# Designing a nanobody against BH1502

The target is the BH1502 protein of Halalkalibacterium halodurans.

Target sequence: MEKLLRRSVQEQLILAAIYQSCSGEFTQRKLLVKSFNDTHVVAYCFLRKQTRMFKRDHFLSVQPDHSNVSRPAW

Starting nanobody, numbered sequentially along the chain: QVQLQESGGGLVQAGGSLRLSCAASGTSVSTNSMGWYRQAPGKEREFVAAIFSDGDTLYADSVKGRFTISRDNAKNTVYLQMNSLKPEDTAVYYCAVDKDDDGDENYWGQGTQVTVSS

The predicted pose of the binder on its target:
Amino acid sequence: MEKLLRRSVQEQLILAAIYQSCSGEFTQRKLLVKSFNDTHVVAYCFLRKQTRMFKRDHFLSVQPDHSNVSRPAW
Amino acid sequence: QVQLQESGGGLVQAGGSLRLSCAASGTSVSTNSMGWYRQAPGKEREFVAAIFSDGDTLYADSVKGRFTISRDNAKNTVYLQMNSLKPEDTAVYYCAVDKDDDGDENYWGQGTQVTVSS
Repeated sequence: MEKLLRRSVQEQLILAAIYQSCSGEFTQRKLLVKSFNDTHVVAYCFLRKQTRMFKRDHFLSVQPDHSNVSRPAW
Repeated sequence: QVQLQESGGGLVQAGGSLRLSCAASGTSVSTNSMGWYRQAPGKEREFVAAIFSDGDTLYADSVKGRFTISRDNAKNTVYLQMNSLKPEDTAVYYCAVDKDDDGDENYWGQGTQVTVSS
């Protein structure tokens, strides 16, 4: 996961992820990572169309998304 | 209803300091993740700093070492201490709350102008 987060920041690689909310629900996310640390990720979320804050340990899976997505507004 | 009110913006010379405040009502700054963002004229809004619900922090590379985010739970207020200000820091600064880490939308303040003269 660490390498993919770094690639997303450095290369503007869009990630496809499965994220578990605090209520336990799973959702699919497409993310462009803006910044991260050991516990959290700040990323543009295409589902929400805005930058959101995510807990790193709530990601079930993360992988490159190679879909042809237009540059986000932010 | 969640409301955020920023204050502390103004005009300052390069190398100077400002402290921004974000007073929250309708939500708790201690149980949510809080962030500062900024938007310069003709540019997209960009992430500046976050203080997360667990108290951990994260800074954009462009402000790391110069800006410090903090909160005062008793006052339900988040701060951004801005030191060693540069003309490039000139922007409208917005406070945001990320209510529940995957809620529908963030809540935003109205913004406070920071202008750094050379």

All structures and binding changes here are computational predictions, unconfirmed by measurement.

## The loops around target Met53

Does S33F+S53Y leave binding intact? No, predicted binding falls far below that of the starting design, which remains the reference, the best design so far. Binder Ser33 in CDR1 and Ser53 in CDR2 only graze target Met53 and Lys55, respectively. With both replaced by aromatic rings, the variant cannot be placed reliably, perhaps because of crowding.

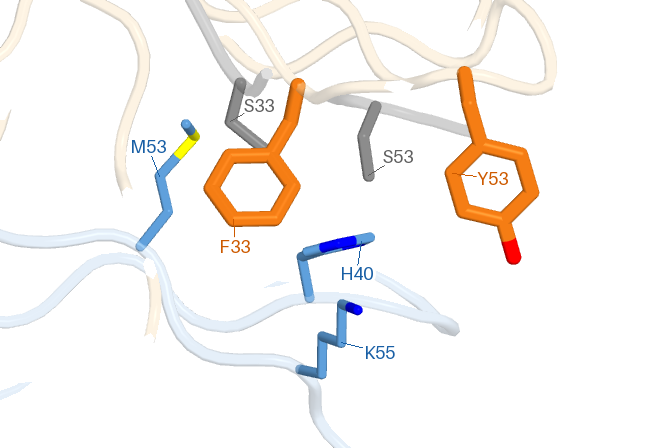
S33F+S53Y near target His40, Met53 and Lys55, with old side chains gray, new ones orange and target residues blue. Each close-up shows one of several predicted models, with close polar atoms joined by dashes; the discussion ignores those that don't recur across predictions.

Is G35T+F52R better, worse or a tie? Far worse, by prediction, and its position on the target is uncertain. Binder Gly35 in CDR1 skims target Met53, while Phe52 in CDR2 rests against target His40, Val42 and Met53. Arginine plausibly suits this largely nonpolar patch poorly, although the threonine may contribute.

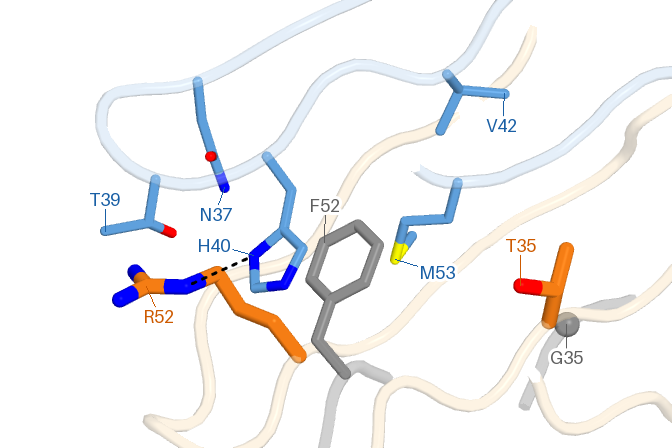
G35T+F52R near target His40, Val42 and Met53.

Does S33V+D101G make the nanobody bind better? No, it is expected to bind far worse, with no dependable binding geometry. Valine adds a branched side chain beside target Met53, and glycine removes the CDR3 carboxylate that hydrogen-bonds to target Tyr19. Either swap could be responsible.

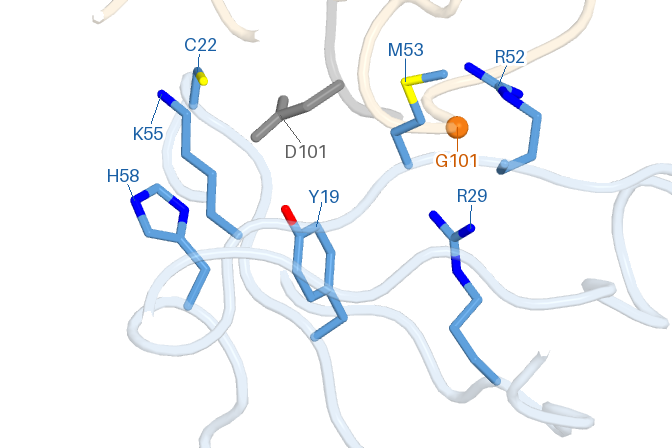
D101G, overlaid on the reference pose, near target Tyr19, Arg52 and Met53.

## CDR3 and the target's arginines

Does binding survive D102W+D104W? No, predicted binding is severely impaired, and the pose is unresolved. In the reference, binder Asp102 hydrogen-bonds to target Ser21 and, through its backbone, to Arg48, while the Asp104 backbone binds target Arg52. Trading negative charges for bulky rings probably sits badly in this arginine-rich region.

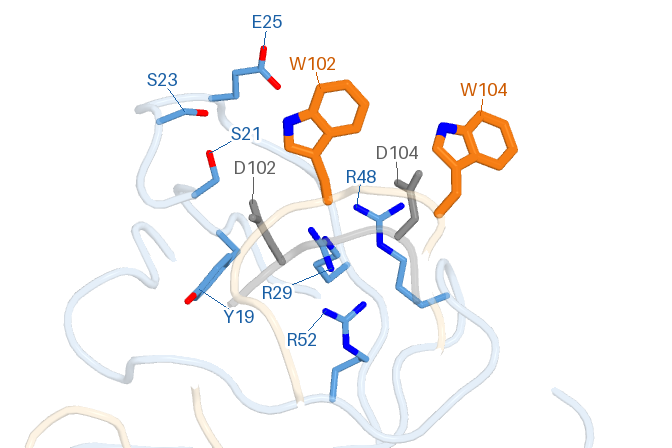
D102W+D104W, overlaid on the reference pose, near target Ser21, Arg48 and Arg52.

How does D104E+N106Y rank: better, worse or tied? Far worse in the model. Binder Glu104 forms a salt bridge with target Arg48 but approaches the like-charged Glu25, and the old backbone bond to Arg52 disappears. Binder Tyr106 merely leans on target Arg52, where Asn106 hydrogen-bonded to Gln50, Thr51 and Arg52. Repulsion and lost hydrogen bonds may outweigh the new ion pair.

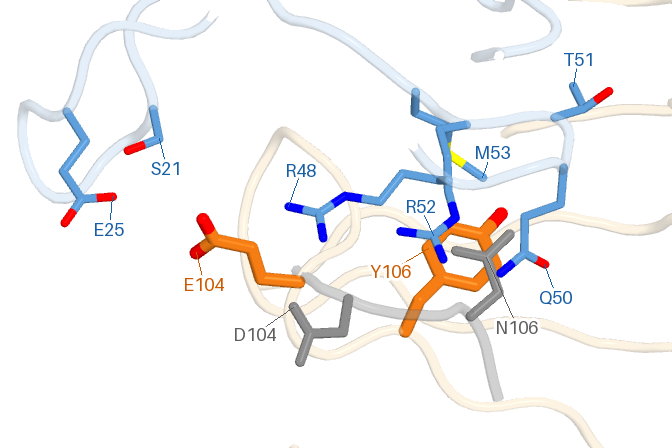
D104E+N106Y near target Glu25, Arg48, Gln50 and Arg52.

Does D56N+N106S strengthen binding? No, computed binding is worse. In CDR2, binder Asn56 keeps the aspartate's hydrogen bond to target Thr39 but drops the one to Asn37. The shorter binder Ser106 bonds to target Gln50 and no longer to Thr51 or Arg52. The thinner network may explain the decline, without showing which swap matters.

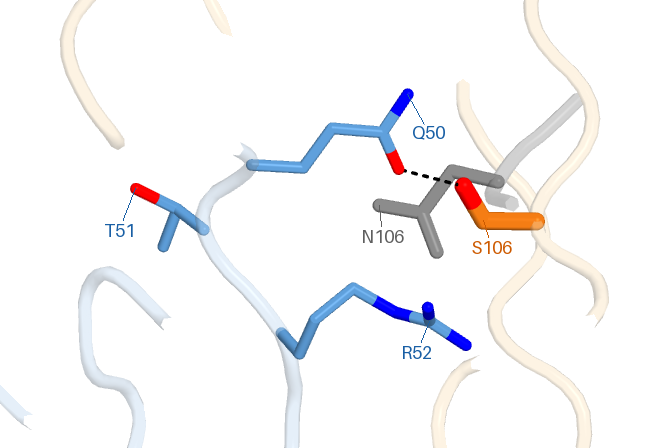
N106S near target Gln50, Thr51 and Arg52.

Does G35P+G103V preserve binding? No, it is predicted to impair it. Binder Pro35 settles against target Met53, but binder Ala50 loses that residue and Phe52 loses target Val42. Binder Val103 keeps the glycine's backbone bond to target Arg52 and gives up the one to Arg48. The proline may be displacing its neighbours more than adding to them.

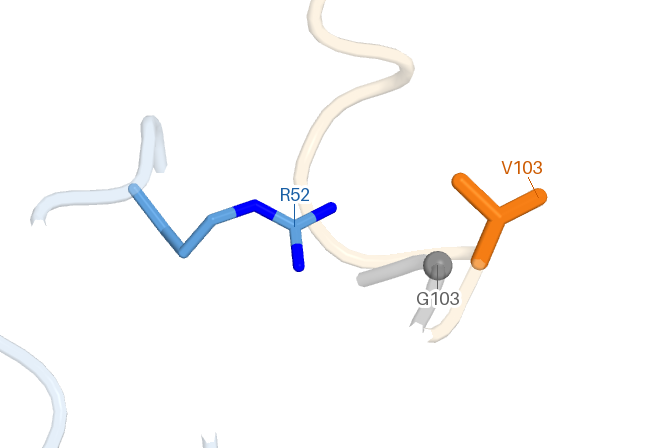
G103V beside target Arg52.

Is D98Y+E105K a gain, a loss or a tie? A large predicted loss, leaving no credible pose. Binder Asp98 forms a salt bridge with target Arg52 and hydrogen-bonds to the Met53 backbone, whereas binder Glu105 only brushes target Gln50 and Arg52. Tyrosine cannot make that salt bridge, and lysine puts positive charge near the arginine, so both are plausible causes.

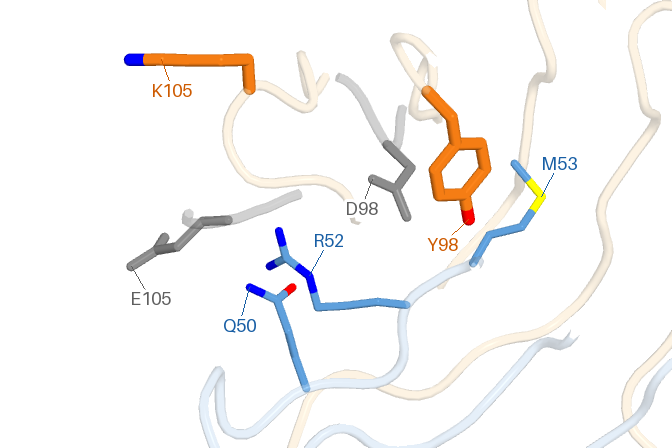
D98Y+E105K near target Gln50, Arg52 and Met53.

## The core and its margins

Does S33R+K99D improve binding? No, modelled binding is worse. Binder Arg33 lies along target Met53 and hydrogen-bonds to its backbone and to Tyr19. Binder Asp99, like the lysine, hardly engages target Arg52. Meanwhile, binder Phe52 loses target Val42 and Gly103 loses its backbone bond to Arg52, so the new contacts may come at the expense of established ones.

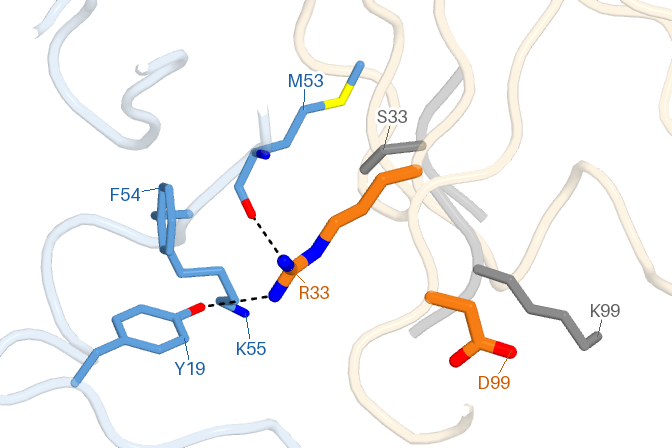
S33R+K99D near target Tyr19, Met53 and Lys55.

Does Y59F+D102S leave binding intact? No, predicted binding drops sharply, and the complex is poorly defined. Binder Tyr59 in CDR2, which has little contact with target Ser35, loses only a hydroxyl. Binder Asp102, the partner of target Ser21, loses its charge. The reference contacts do not settle why such modest changes cost so much.

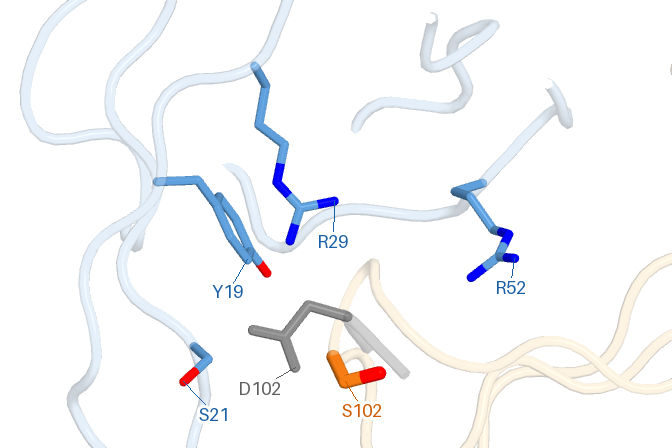
D102S near target Tyr19, Ser21, Arg29 and Arg52.

Is F52H+E105R better, worse or level? Far worse by computation, with no trustworthy placement. Histidine makes binder position 52 more polar against target Val42 and Met53, and binder Arg105 reverses a charge near target Arg52. This echoes the earlier swaps at both positions, though neither is isolated.

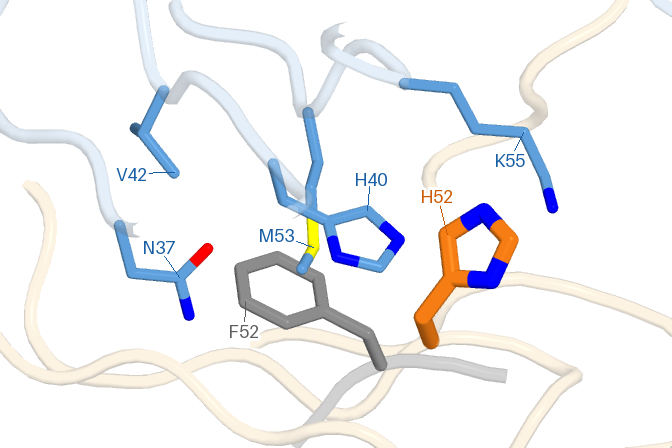
F52H near target His40, Val42 and Met53.

Does G35H+G103D tighten binding? No, the prediction is worse. Binder Asp103 gains a salt bridge with target Arg48 but loses the glycine's backbone bonds to Arg48 and Arg52. Binder His35 scarcely meets target Met53, while binder Ala50 and Asp98 stop packing against it. As with proline, filling position 35 may disturb the fit around the methionine.

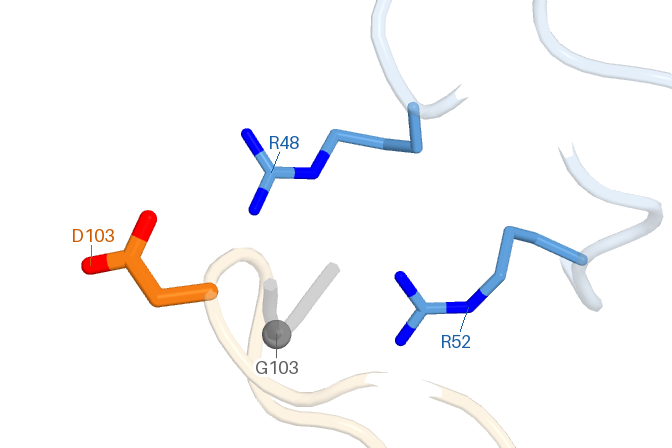
G103D near target Arg48 and Arg52.

Does binding hold up with A50T+D104G? No, it is expected to be far weaker, and no reliable pose emerges. Binder Ala50 in CDR2 sits against target Met53, where threonine adds bulk and polarity. Glycine at binder position 104 removes a negative charge near the target's arginines and may loosen the loop.

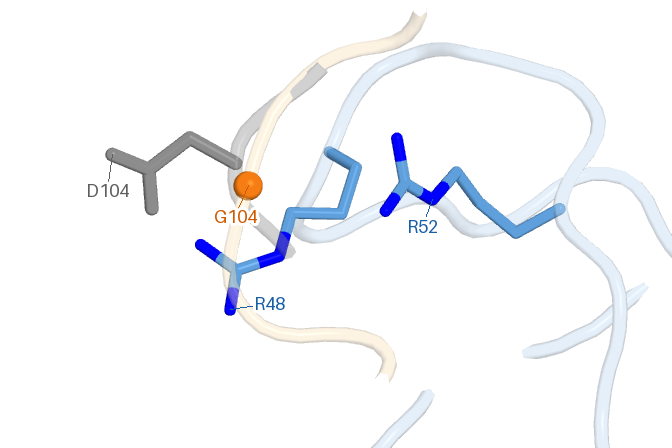
D104G near target Arg48 and Arg52.

Where does A50T+E105Y fall: better, worse or tied? Far worse in the prediction, again without a settled pose. Tyrosine replaces the binder glutamate at the edge of target Gln50 and Arg52. The recurring A50T suggests limited room beside target Met53, but each of its partner swaps also removes a CDR3 acid.

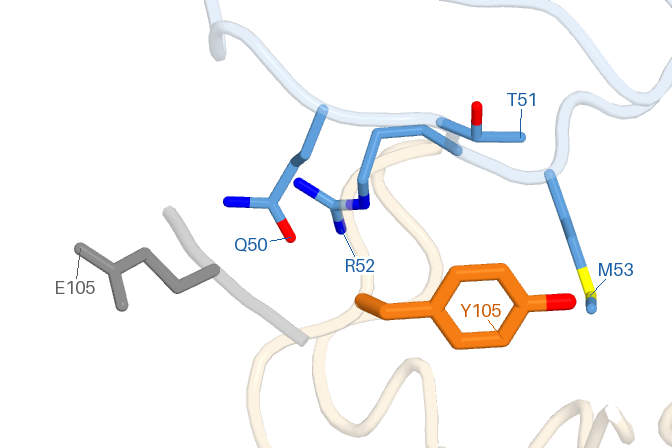
E105Y, overlaid on the reference pose, near target Gln50, Thr51, Arg52 and Met53.

## CDR3 and its neighbouring loops

Does D102R+G103Y make the nanobody bind better? Yes, predicted binding goes up, and this variant becomes the reference. The swapped residues hardly explain it: binder Arg102 has no persistent target contact, Tyr103 only grazes target Arg48, and the old hydrogen bonds at both positions are gone.

The gains lie elsewhere. Binder Asp100 now nestles against target Ser21 and Cys22, framework Tyr37 reaches target Met53, and Asp104 forms salt bridges with target Arg29, Arg48 and Arg52. The pair probably reshapes CDR3, so the earlier losses at position 102 need not mean that its aspartate is essential.

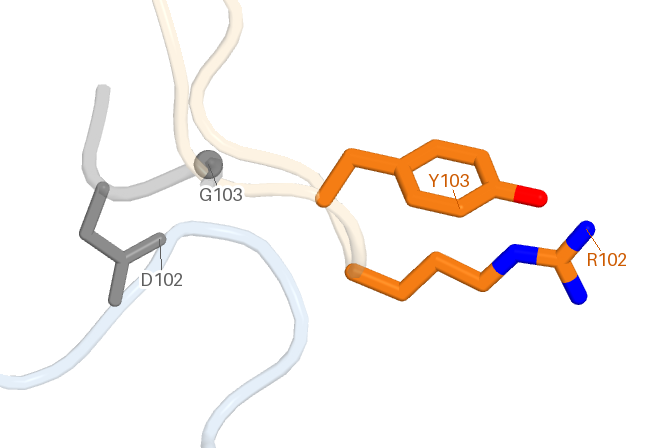
D102R+G103Y, with the old binder overlaid on the new pose and no target residue close enough to draw.

Does T57Y+D104N keep binding intact? No, predicted binding is worse than in the new reference. Binder Tyr57 in CDR2 retains the threonine's backbone bond to target Asn37. Neutral binder Asn104 still contacts target Arg52 but forfeits the salt bridges to Arg29, Arg48 and Arg52. That is the likelier cause, and a new salt bridge from binder Arg102 to target Glu25 evidently does not compensate.

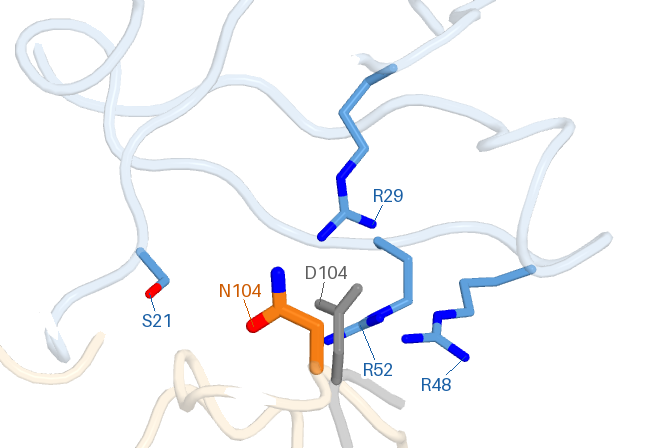
D104N near target Arg29, Arg48 and Arg52.

Is S33N+N106S better, worse or a tie? Better, by prediction, and both swaps are carried forward. Binder Asn33 rests against target Met53, as serine does in the reference. Binder Ser106 hydrogen-bonds to target Gln50 and leans on Arg52, giving up the asparagine's bonds to Thr51 and Arg52. Nearby, the binder Glu105 backbone gains a bond to target Arg52, while the Asp104 backbone loses its bond to Arg48.

N106S also appears in a weaker variant, with D56N and the original CDR3. Its value may therefore depend on context, or S33N may supply the gain.

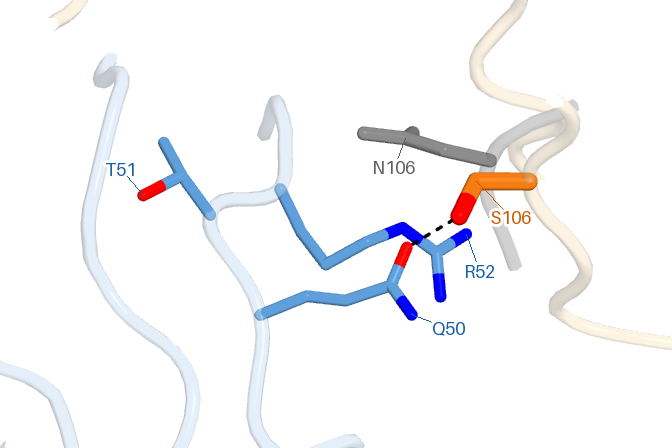
N106S beside target Gln50, Thr51 and Arg52.

## The whole interface

The best design overall is S33N+D102R+G103Y+N106S, which has a confidently modelled interface and is predicted to bind far better than the start.

Final sequence: QVQLQESGGGLVQAGGSLRLSCAASGTSVSTNNMGWYRQAPGKEREFVAAIFSDGDTLYADSVKGRFTISRDNAKNTVYLQMNSLKPEDTAVYYCAVDKDDRYDESYWGQGTQVTVSS

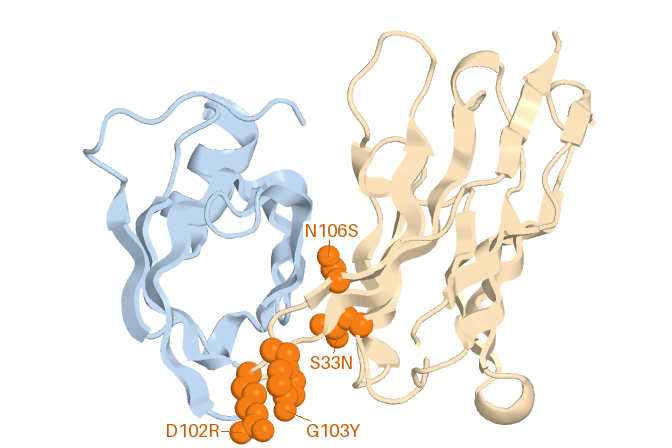
The final complex, with the target pale blue, the binder pale orange and the changed side chains as orange spheres.

The predictions favor a nonpolar surface over target Val42 and Met53, supplied by binder Tyr37, Phe47, Ala50, Phe52 and Leu58. They lean toward keeping binder Gly35 and Ala50 small, position 33 compact and polar, and Asp56 available to hydrogen-bond with target Asn37 and Thr39.

In CDR3, they favor aspartates at 98 and 104, facing target Arg52 and the Arg29/Arg48/Arg52 cluster, respectively. Binder Asp100 holds the stretch around target Tyr19, Ser21 and Cys22, and a small polar residue at 106 serves target Gln50. Arginine at 102 with tyrosine at 103 is favored as a pair, apparently for loop shape.

Because every swap is tested with a partner, the cautions are inferences. The predictions argue against polar replacements for binder Phe52, crowding target Met53, replacing binder Asp98, Asp104 or Glu105, and adding a salt bridge at the cost of the surrounding fit.